Side-chain changes in a minibinder against a DUF2383 domain-containing protein

The binder covered a mostly helical surface of a DUF2383 domain-containing protein from Clostridiaceae, where phenylalanines, methionines and other nonpolar residues lay among charged side chains. The 92-residue starting design met this surface with its second and third helices. All structures and binding outcomes described here were computed rather than measured.

Target sequence: MDVTKKEETIKQLNSFLKGINMGIDSFEIYLDKTDSSKLKHEFTKIISKFKSQKKIIISYIEKVNGDPNDSLGVSGEIASFFERVKDIFMNNDDEILKSATKAMDMGIKGGSNAITNLKNINANQSMINSLNDMLQEYEIILNNLNLLYKKSVIK

Starting binder sequence: MSERERRRFLREIEDELDELEREKREYRRRGDRRSVRRIEGFMEILRDIRELVREIIDDDDDDDDDDDEYLEDLYLAFKMLTSMYAALNSDN

In silico complex, binder last:
């Protein structure tokens, strides 16, 4: 494997990993803020799925002798910024669901860009297929959150 | 993150703060005090991020790699927070 191709692969996988870590942190905020047992159940399933995907991304980084960059999950200052936004803006389930759908939309866009970059350097196809499966799961999550949002507004 | 990218990050924060100031004035003009308070709260968060970025840049430390990783995390957080704010202030 070319050294430049290996380094670019690690860069794109770490970009994906940072997005997953921010997703986990964001959905834990949404989980804490909602009083709806239905939404708590849905957010718990989403967080569990992100944690499973995180392990897969880390395994791919390690397969190419890269170091996973998990730094976002350790910064108390960054976590405090997200907590402050929660306190200002997420005062009902409609606002929480709208934030959750935006977080998924950003994750899909970021993941798609990473996959495009990996395809452009002819990265391992089995890995690319696994990442595409993750994005397909993100699309399903986004659709379910949109349905929950529509039901919340209609009620 | 290079010196050029650090200055760009600061400019992006300043541009967002300027836009928020204009939005705040419009809500104040309409008498929407709830929206004014929410914008002021968000602006304080962005000011705190700006100060943190400035402190890292002014530190002039030999260990640029650790600072670069943290600045990249701050930039990602800044982008996520501004996107969340925009979605919550837009009723589409």
């Amino acid at each position: 494997m070319d050294v430049t191709k290996k380094e670019e692969t690690i860069k794109q996988l770490n970009s994906f990993l940072k997005g997953i870590n921010m997703g986990i942190d964001s959905f834990e905020i949404y989980l804490d803020k909602t009083d709806s047992s239905k939404l708590k159940h849905e957010f718990t399933k989403i967080i569990s799925k992100f944690k499973s995907q995180k392990k897969i991304i880390i395994s791919y980084i390690e397969k190419v002798n890269g170091d996973p960059n998990d730094s976002l999950g350790v910064s108390g200052e960054i976590a405090s910024f997200f907590e402050r936004v929660k306190d200002i803006f997420m005062n009902n389930d409609d606002e929480i669901l709208k934030s959750a759908t935006k977080a998924m939309d950003m994750g899909i866009k970021g993941g798609s860009n990473a996959i495009t970059n990996l395809k452009n350097i002819n990265a391992n196809q089995s890995m690319i297929n696994s990442l595409n499966d993750m994005l397909q799961e993100y699309e399903i999550i986004l659709n379910n959150l949109n349905l929950l949002y529509k039901k919340s507004v209609i009620k | 993150m290079s010196e050029r990218e650090r200055r760009r990050f600061l400019r992006e924060i300043e541009d967002e703060l300027d836009e928020l100031e204009r939005e705040k004035r419009e809500y104040r003009r309409r008498g929407d005090r709830r929206s004014v308070r929410r914008i002021e709260g968000f602006m304080e968060i962005l000011r705190d991020i700006r100060e943190l970025v400035r402190e890292i840049i002014d530190d002039d430390d030999d260990d640029d790699d650790d600072d670069d990783e943290y600045l990249e995390d701050l930039y990602l957080a800044f982008k996520m927070l501004t996107s969340m704010y925009a979605a919550l202030n837009s009723d589409n």

Each variant was made from the current lead, initially the starting design, and compared with it. Changes were carried forward only when the variant became the new lead.

The first change, Leu52→Met, replaced a residue in the binder's second helix that lay against target Glu77 and Phe81. Predicted affinity stayed about level. Methionine reached the same partners, suggesting that either nonpolar side chain could cover this spot.

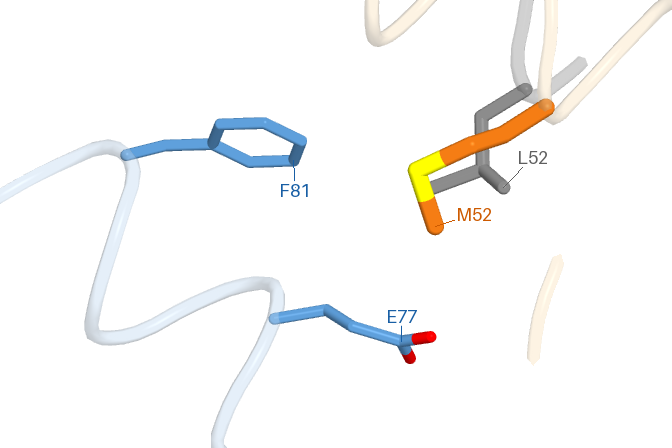
Leu52→Met near target Glu77 and Phe81, with the old side chain in gray, the new one in orange and target residues in blue. Dashes in these pictures mark polar contacts in a single prediction; the text counts only contacts that most of the models share.

Arg34→Asp reversed the charge of a second-helix residue that only grazed target Asn91. The model found this variant about as likely to bind. Aspartate made no lasting contact, so the position was probably too peripheral for its charge to matter much.

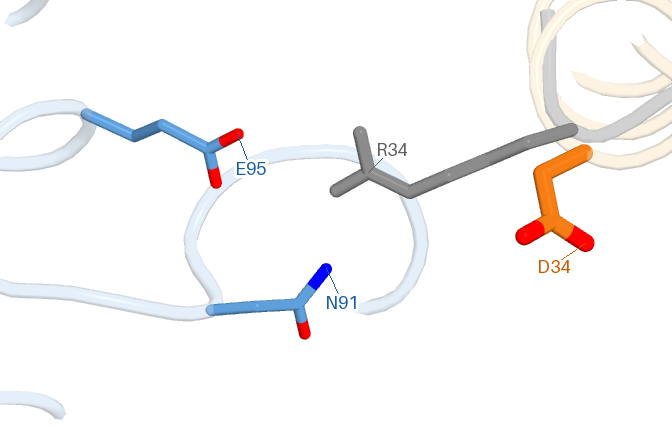
Arg34→Asp with target Asn91 and Glu95.

Ile45→Val and Ser83→Ala were tested together. In the second helix, Ile45 rested on target Phe81, Arg84 and Val85, while Ser83 in the third met target Lys102 and Met106. No appreciable gain or loss was predicted. Valine kept the isoleucine's partners and alanine kept only Met106, so this modest trimming appeared tolerable.

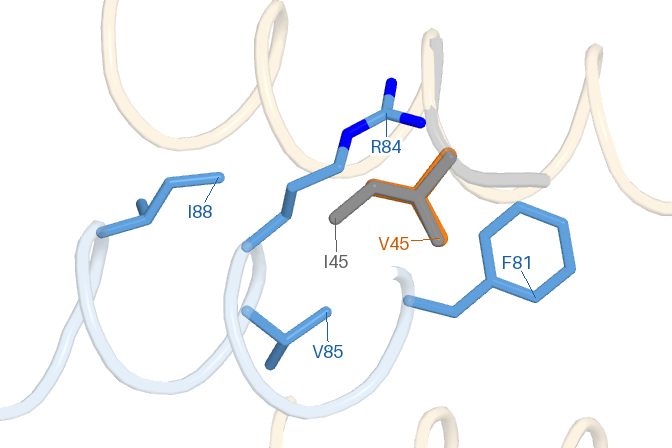
Ile45→Val with target Phe81, Arg84, Val85 and Ile88.

Leu76→Met altered a third-helix residue lying against target Lys18 and Met22. The modelled interface was essentially as good as before. Methionine preserved these contacts, apparently offering similar nonpolar cover.

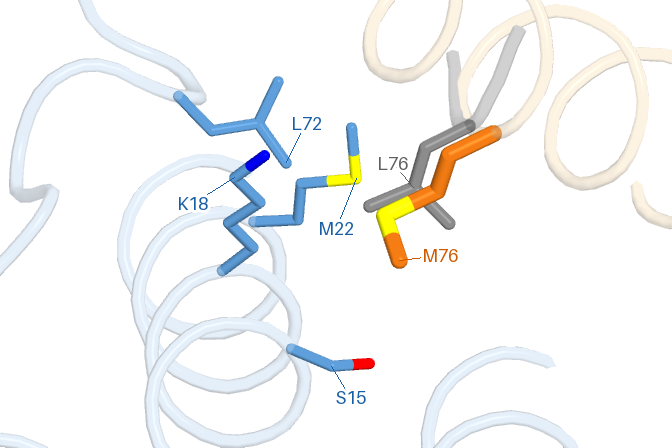
Leu76→Met with target Lys18, Met22 and Leu72.

Ile49→Val and Leu74→Ile involved a second-helix contact with target Phe81 and a third-helix contact with target Ile78, respectively. The pair was expected to have little effect on affinity. Each new side chain kept its partner, as is plausible for conservative aliphatic exchanges.

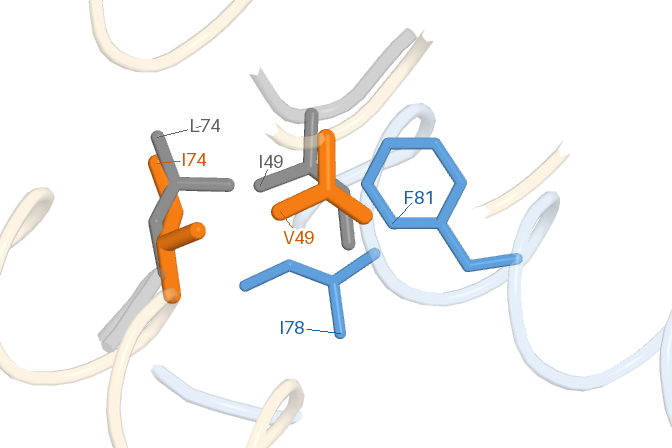
Leu74→Ile and Ile49→Val with target Ile78 and Phe81.

Met84→Leu and Leu88→Val lay a turn apart in the third helix, where Met84 touched target Phe82 and Leu88 touched target Phe89 and Glu95. Predicted affinity rose, and this variant became the current lead. Leu84 contacted target Ser99 and Lys102 instead of Phe82, Val88 retained its predecessor's partners, and binder Tyr70 gained contact with target Ile78. The shorter side chains may have seated the helix better, although their contributions were not separated.

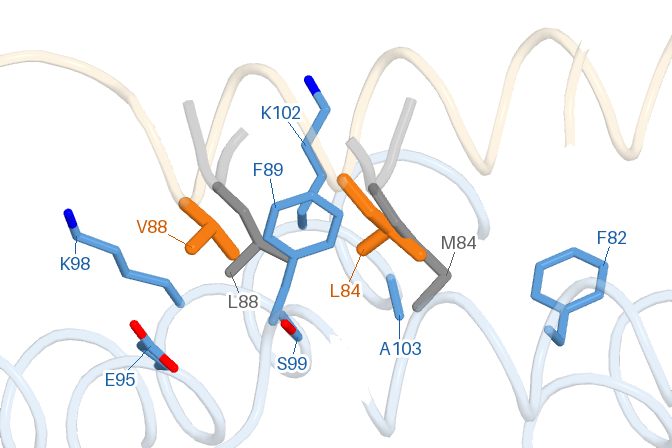
Met84→Leu and Leu88→Val with target Phe82, Phe89, Glu95, Ser99 and Lys102.

Ser90→Ala removed a hydroxyl from a binder loop residue that brushed target Lys98. The prediction hardly moved. Alanine had no persistent partner, which suggested that the serine had contributed little.

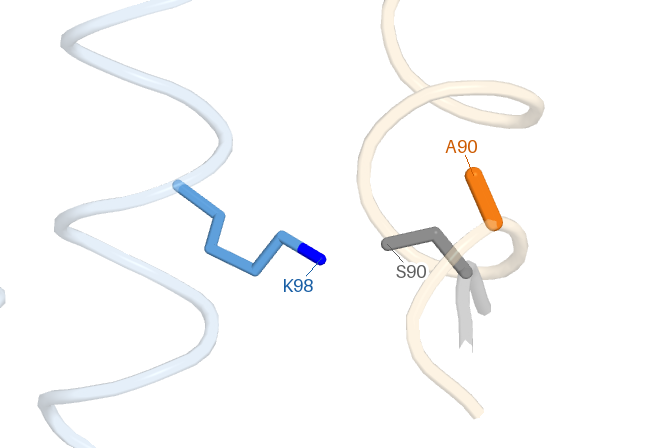
Ser90→Ala beside target Lys98.

Asp73→Tyr and Ala87→Leu enlarged two third-helix residues. Asp73 had formed a salt bridge with target Lys18, and Ala87 had sat against target Lys102. By the model, the variant was less likely to bind. Tyr73 touched target Lys18, Leu72 and Gly73 but could not form the salt bridge, while Leu87 touched target Lys98 and Lys102. The missing charge or the added bulk could have been responsible, even though binder Glu72 now paired with Lys18.

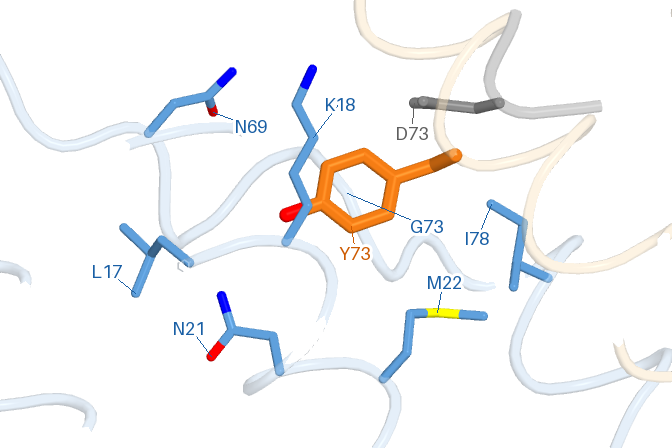
Asp73→Tyr with target Lys18, Asn21, Met22 and Gly73.

Ala77→Tyr was combined with Val88→Glu, both in the third helix. Ala77 had touched target Phe82, and Val88 had touched target Phe89 and Glu95. The result was a predicted loss. Tyr77 reached target Met22, Leu72, Ile78 and Phe82 and hydrogen-bonded to Asp25. Glu88 hydrogen-bonded to target Ser99 but placed its negative charge close to Glu95. That repulsion, or crowding by the tyrosine ring, may have outweighed the new contacts.

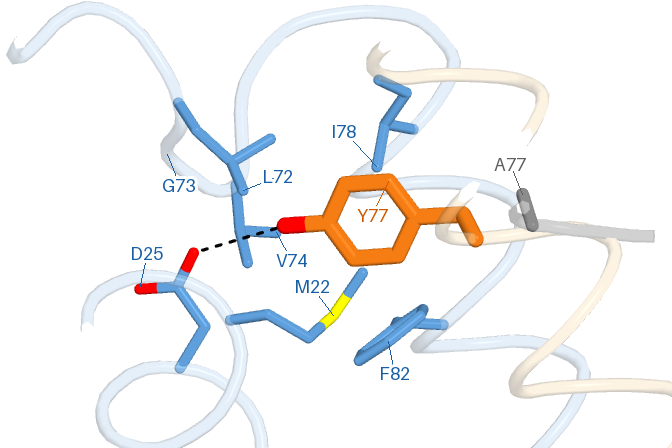
Ala77→Tyr with target Met22, Asp25, Leu72, Ile78 and Phe82.

Ile45→Val was then paired with Ala77→Leu, changing the residue over target Phe81, Arg84 and Val85 and the one beside target Phe82. The modelled interface improved, and both changes entered the current lead. Val45 kept the same partners, while Leu77 spanned target Ile78, Phe81 and Phe82. Binder Asp73 also gained a hydrogen bond to target Ser71. Leucine plausibly filled nonpolar space that alanine had left open, but it was not tested without the valine.

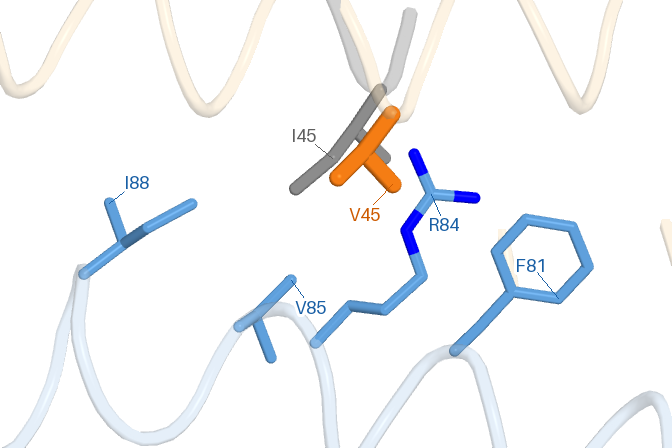
Ile45→Val with target Phe81, Arg84, Val85 and Ile88.

Glu69→Phe and Leu81→Thr both fell in the third helix. Glu69 had only skimmed target Lys18 and Asn69, whereas Leu81 had rested on target Phe82 and Val85. Predicted affinity fell sharply. Phe69 remained marginal to the interface, and Thr81 kept Val85 but lost Phe82. A small polar residue probably suited this nonpolar patch poorly, though a cost from the phenylalanine could not be excluded.

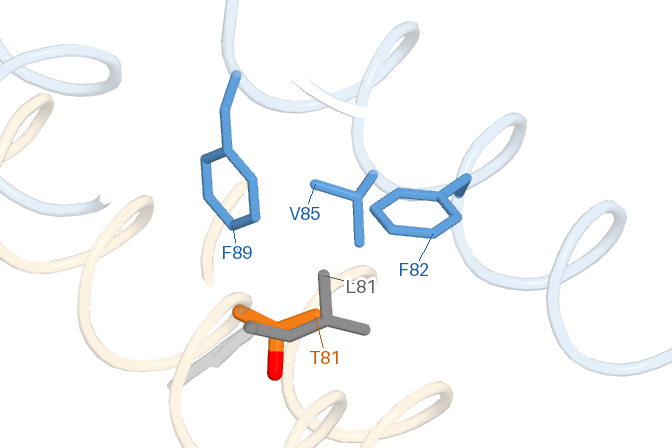
Leu81→Thr with target Phe82, Val85 and Phe89.

Val45→Leu lengthened the side chain facing target Phe81, Arg84 and Val85. This single change was expected to reduce affinity greatly. Leucine touched target Ile88 in place of Val85, and binder Leu77, Met80 and Leu81 lost contact with target Ile78, Ala103 and Phe82, respectively. Since the equally large isoleucine had been accommodated, shape seemed the likelier cause than size: isoleucine and valine branch next to the backbone, and leucine branches farther out.

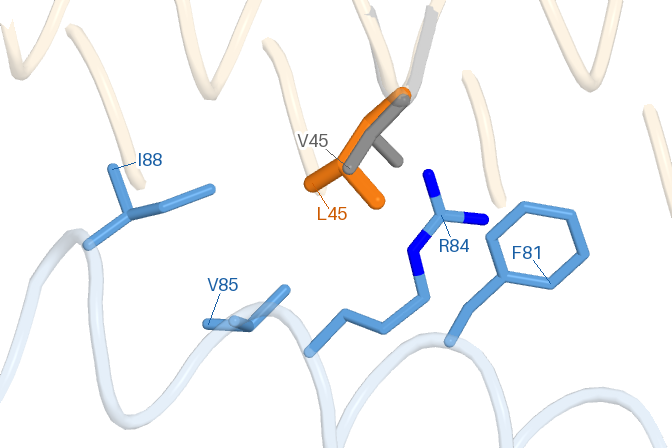
Val45→Leu with target Phe81, Arg84, Val85 and Ile88.

Ala87→Gln put a longer, polar side chain where alanine had met target Lys102. The modelled interface deteriorated markedly. Gln87 contacted target Lys98, including through a backbone hydrogen bond, but no longer touched Lys102. Farther away, binder Asp73 lost target Ser71 and Leu72, and binder Leu81 lost target Phe82. Extra bulk may have displaced the helix, which would also fit the earlier variant carrying Leu87.

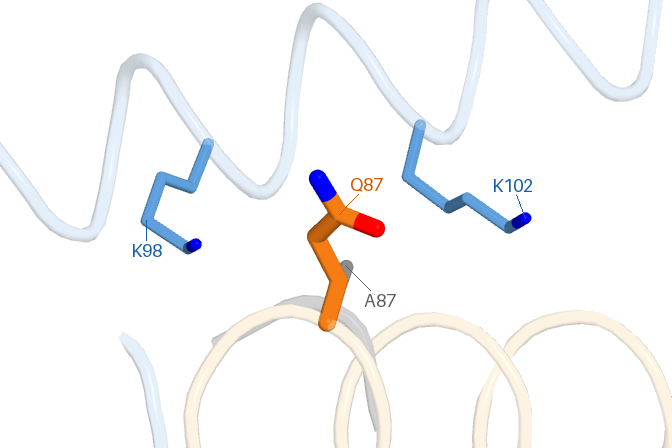
Ala87→Gln with target Lys98 and Lys102.

Met80→Leu and Tyr85→Leu were made together in the third helix. Met80 had nestled among target Met22, Phe82, Ala103 and Met106, and Tyr85 had lain against target Phe89. The model judged the variant far less likely to bind. Both leucines kept these partners, and only the hydrogen bond from binder Asp73 to target Ser71 disappeared. The contacts did little to explain so large a drop.

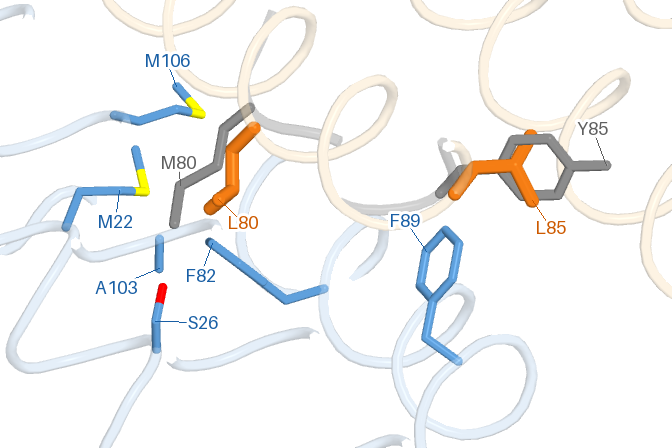
Met80→Leu and Tyr85→Leu with target Met22, Phe82, Phe89, Ala103 and Met106.

Tyr85→Asn changed only the tyrosine against target Phe89. A large predicted loss followed. Asparagine still touched Phe89, but binder Arg38 lost its salt bridge to target Glu95 and its hydrogen bond to the backbone of target Ile88. The aromatic ring may have supplied a broad face that steadied this end of the interface, something neither asparagine nor leucine could offer.

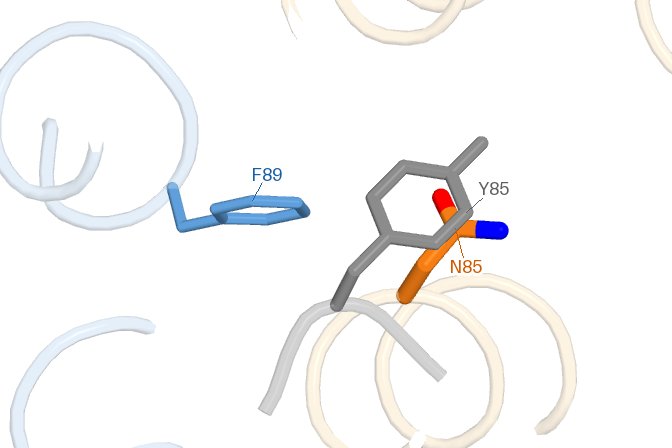
Tyr85→Asn beside target Phe89.

Glu69→Asn shortened and neutralized the third-helix residue that had made only glancing contact with target Lys18 and Asn69. Predicted affinity rose substantially, and the variant became the current lead. The new asparagine hydrogen-bonded to target Lys18, Asn69 and Ser71. Its short amide, able both to donate and to accept hydrogen bonds, probably matched this polar site in a way that glutamate and phenylalanine had not.

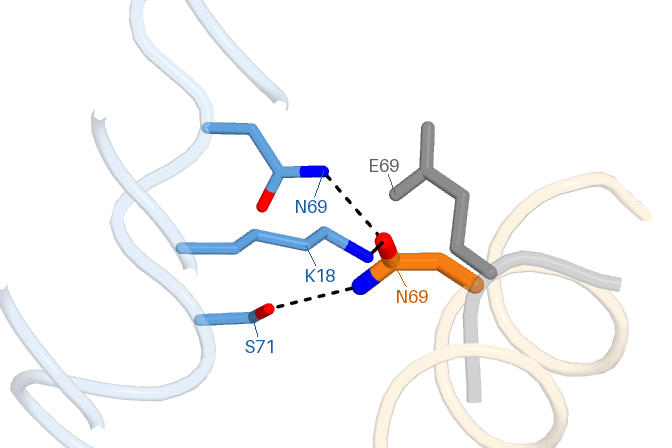
Binder Glu69→Asn with target Lys18, Asn69 and Ser71.

Asp65→Glu and Met80→Tyr combined a third-helix position lacking any stable target contact with the one among target Met22, Phe82, Ala103 and Met106. Expected affinity was about unchanged. Glu65 stayed clear of the target, while Tyr80 exchanged Ala103 for target Ser26 and kept the other partners. The site apparently had room for an aromatic ring, without evident benefit.

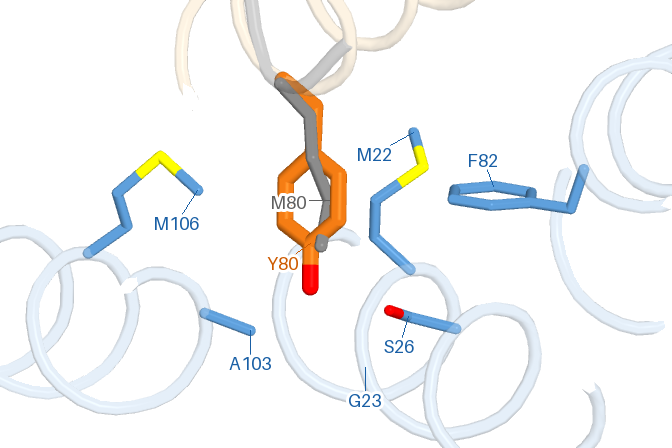
Met80→Tyr with target Met22, Ser26, Phe82, Ala103 and Met106.

The best design overall was therefore the lead carrying Ile45→Val, Glu69→Asn, Ala77→Leu, Met84→Leu and Leu88→Val. It was far more likely to bind than the starting design, by the model, and its interface was predicted with confidence.

Final binder sequence: MSERERRRFLREIEDELDELEREKREYRRRGDRRSVRRIEGFMEVLRDIRELVREIIDDDDDDDDDDDNYLEDLYLLFKMLTSLYAAVNSDN

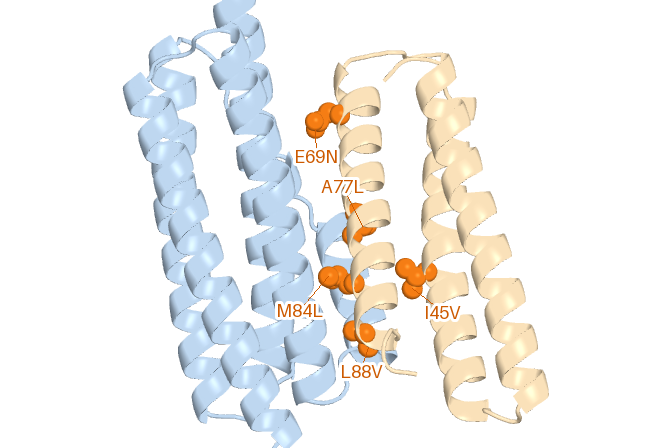
The final complex, with the target in pale blue, the binder in pale orange and side chains that differ from the start as orange spheres.

Taken together, the predictions favored closely fitted nonpolar side chains over target Ile78, Phe81, Phe82, Val85 and Phe89. On the binder, this meant valine or isoleucine at 45, leucine at 77 and 81, and tyrosine at 85. Methionine or tyrosine served at binder position 80, against target Met22 and Met106, and the end of that helix fared best with Leu84, a small Ala87 and Val88. At the polar rim, the predictions favored asparagine at binder position 69, bonded to target Lys18, Asn69 and Ser71. The best design also retained salt bridges from binder Glu72 and Asp73 to target Lys18, from binder Asp48 to target Arg84, and from binder Arg38 to target Glu95, although none was tested alone.

The clearest changes to avoid in the binder, on these predictions, were leucine at 45, glutamine at 87 and asparagine at 85. Paired changes also cautioned, less firmly, against a small polar residue at 81, tyrosine at 73 or 77, leucine at 80, 85 or 87, and a negative charge at 88 near target Glu95. Conservative exchanges at binder positions 49, 52, 74, 76 and 83 made little predicted difference, as did changes at the outlying positions 34, 65 and 90.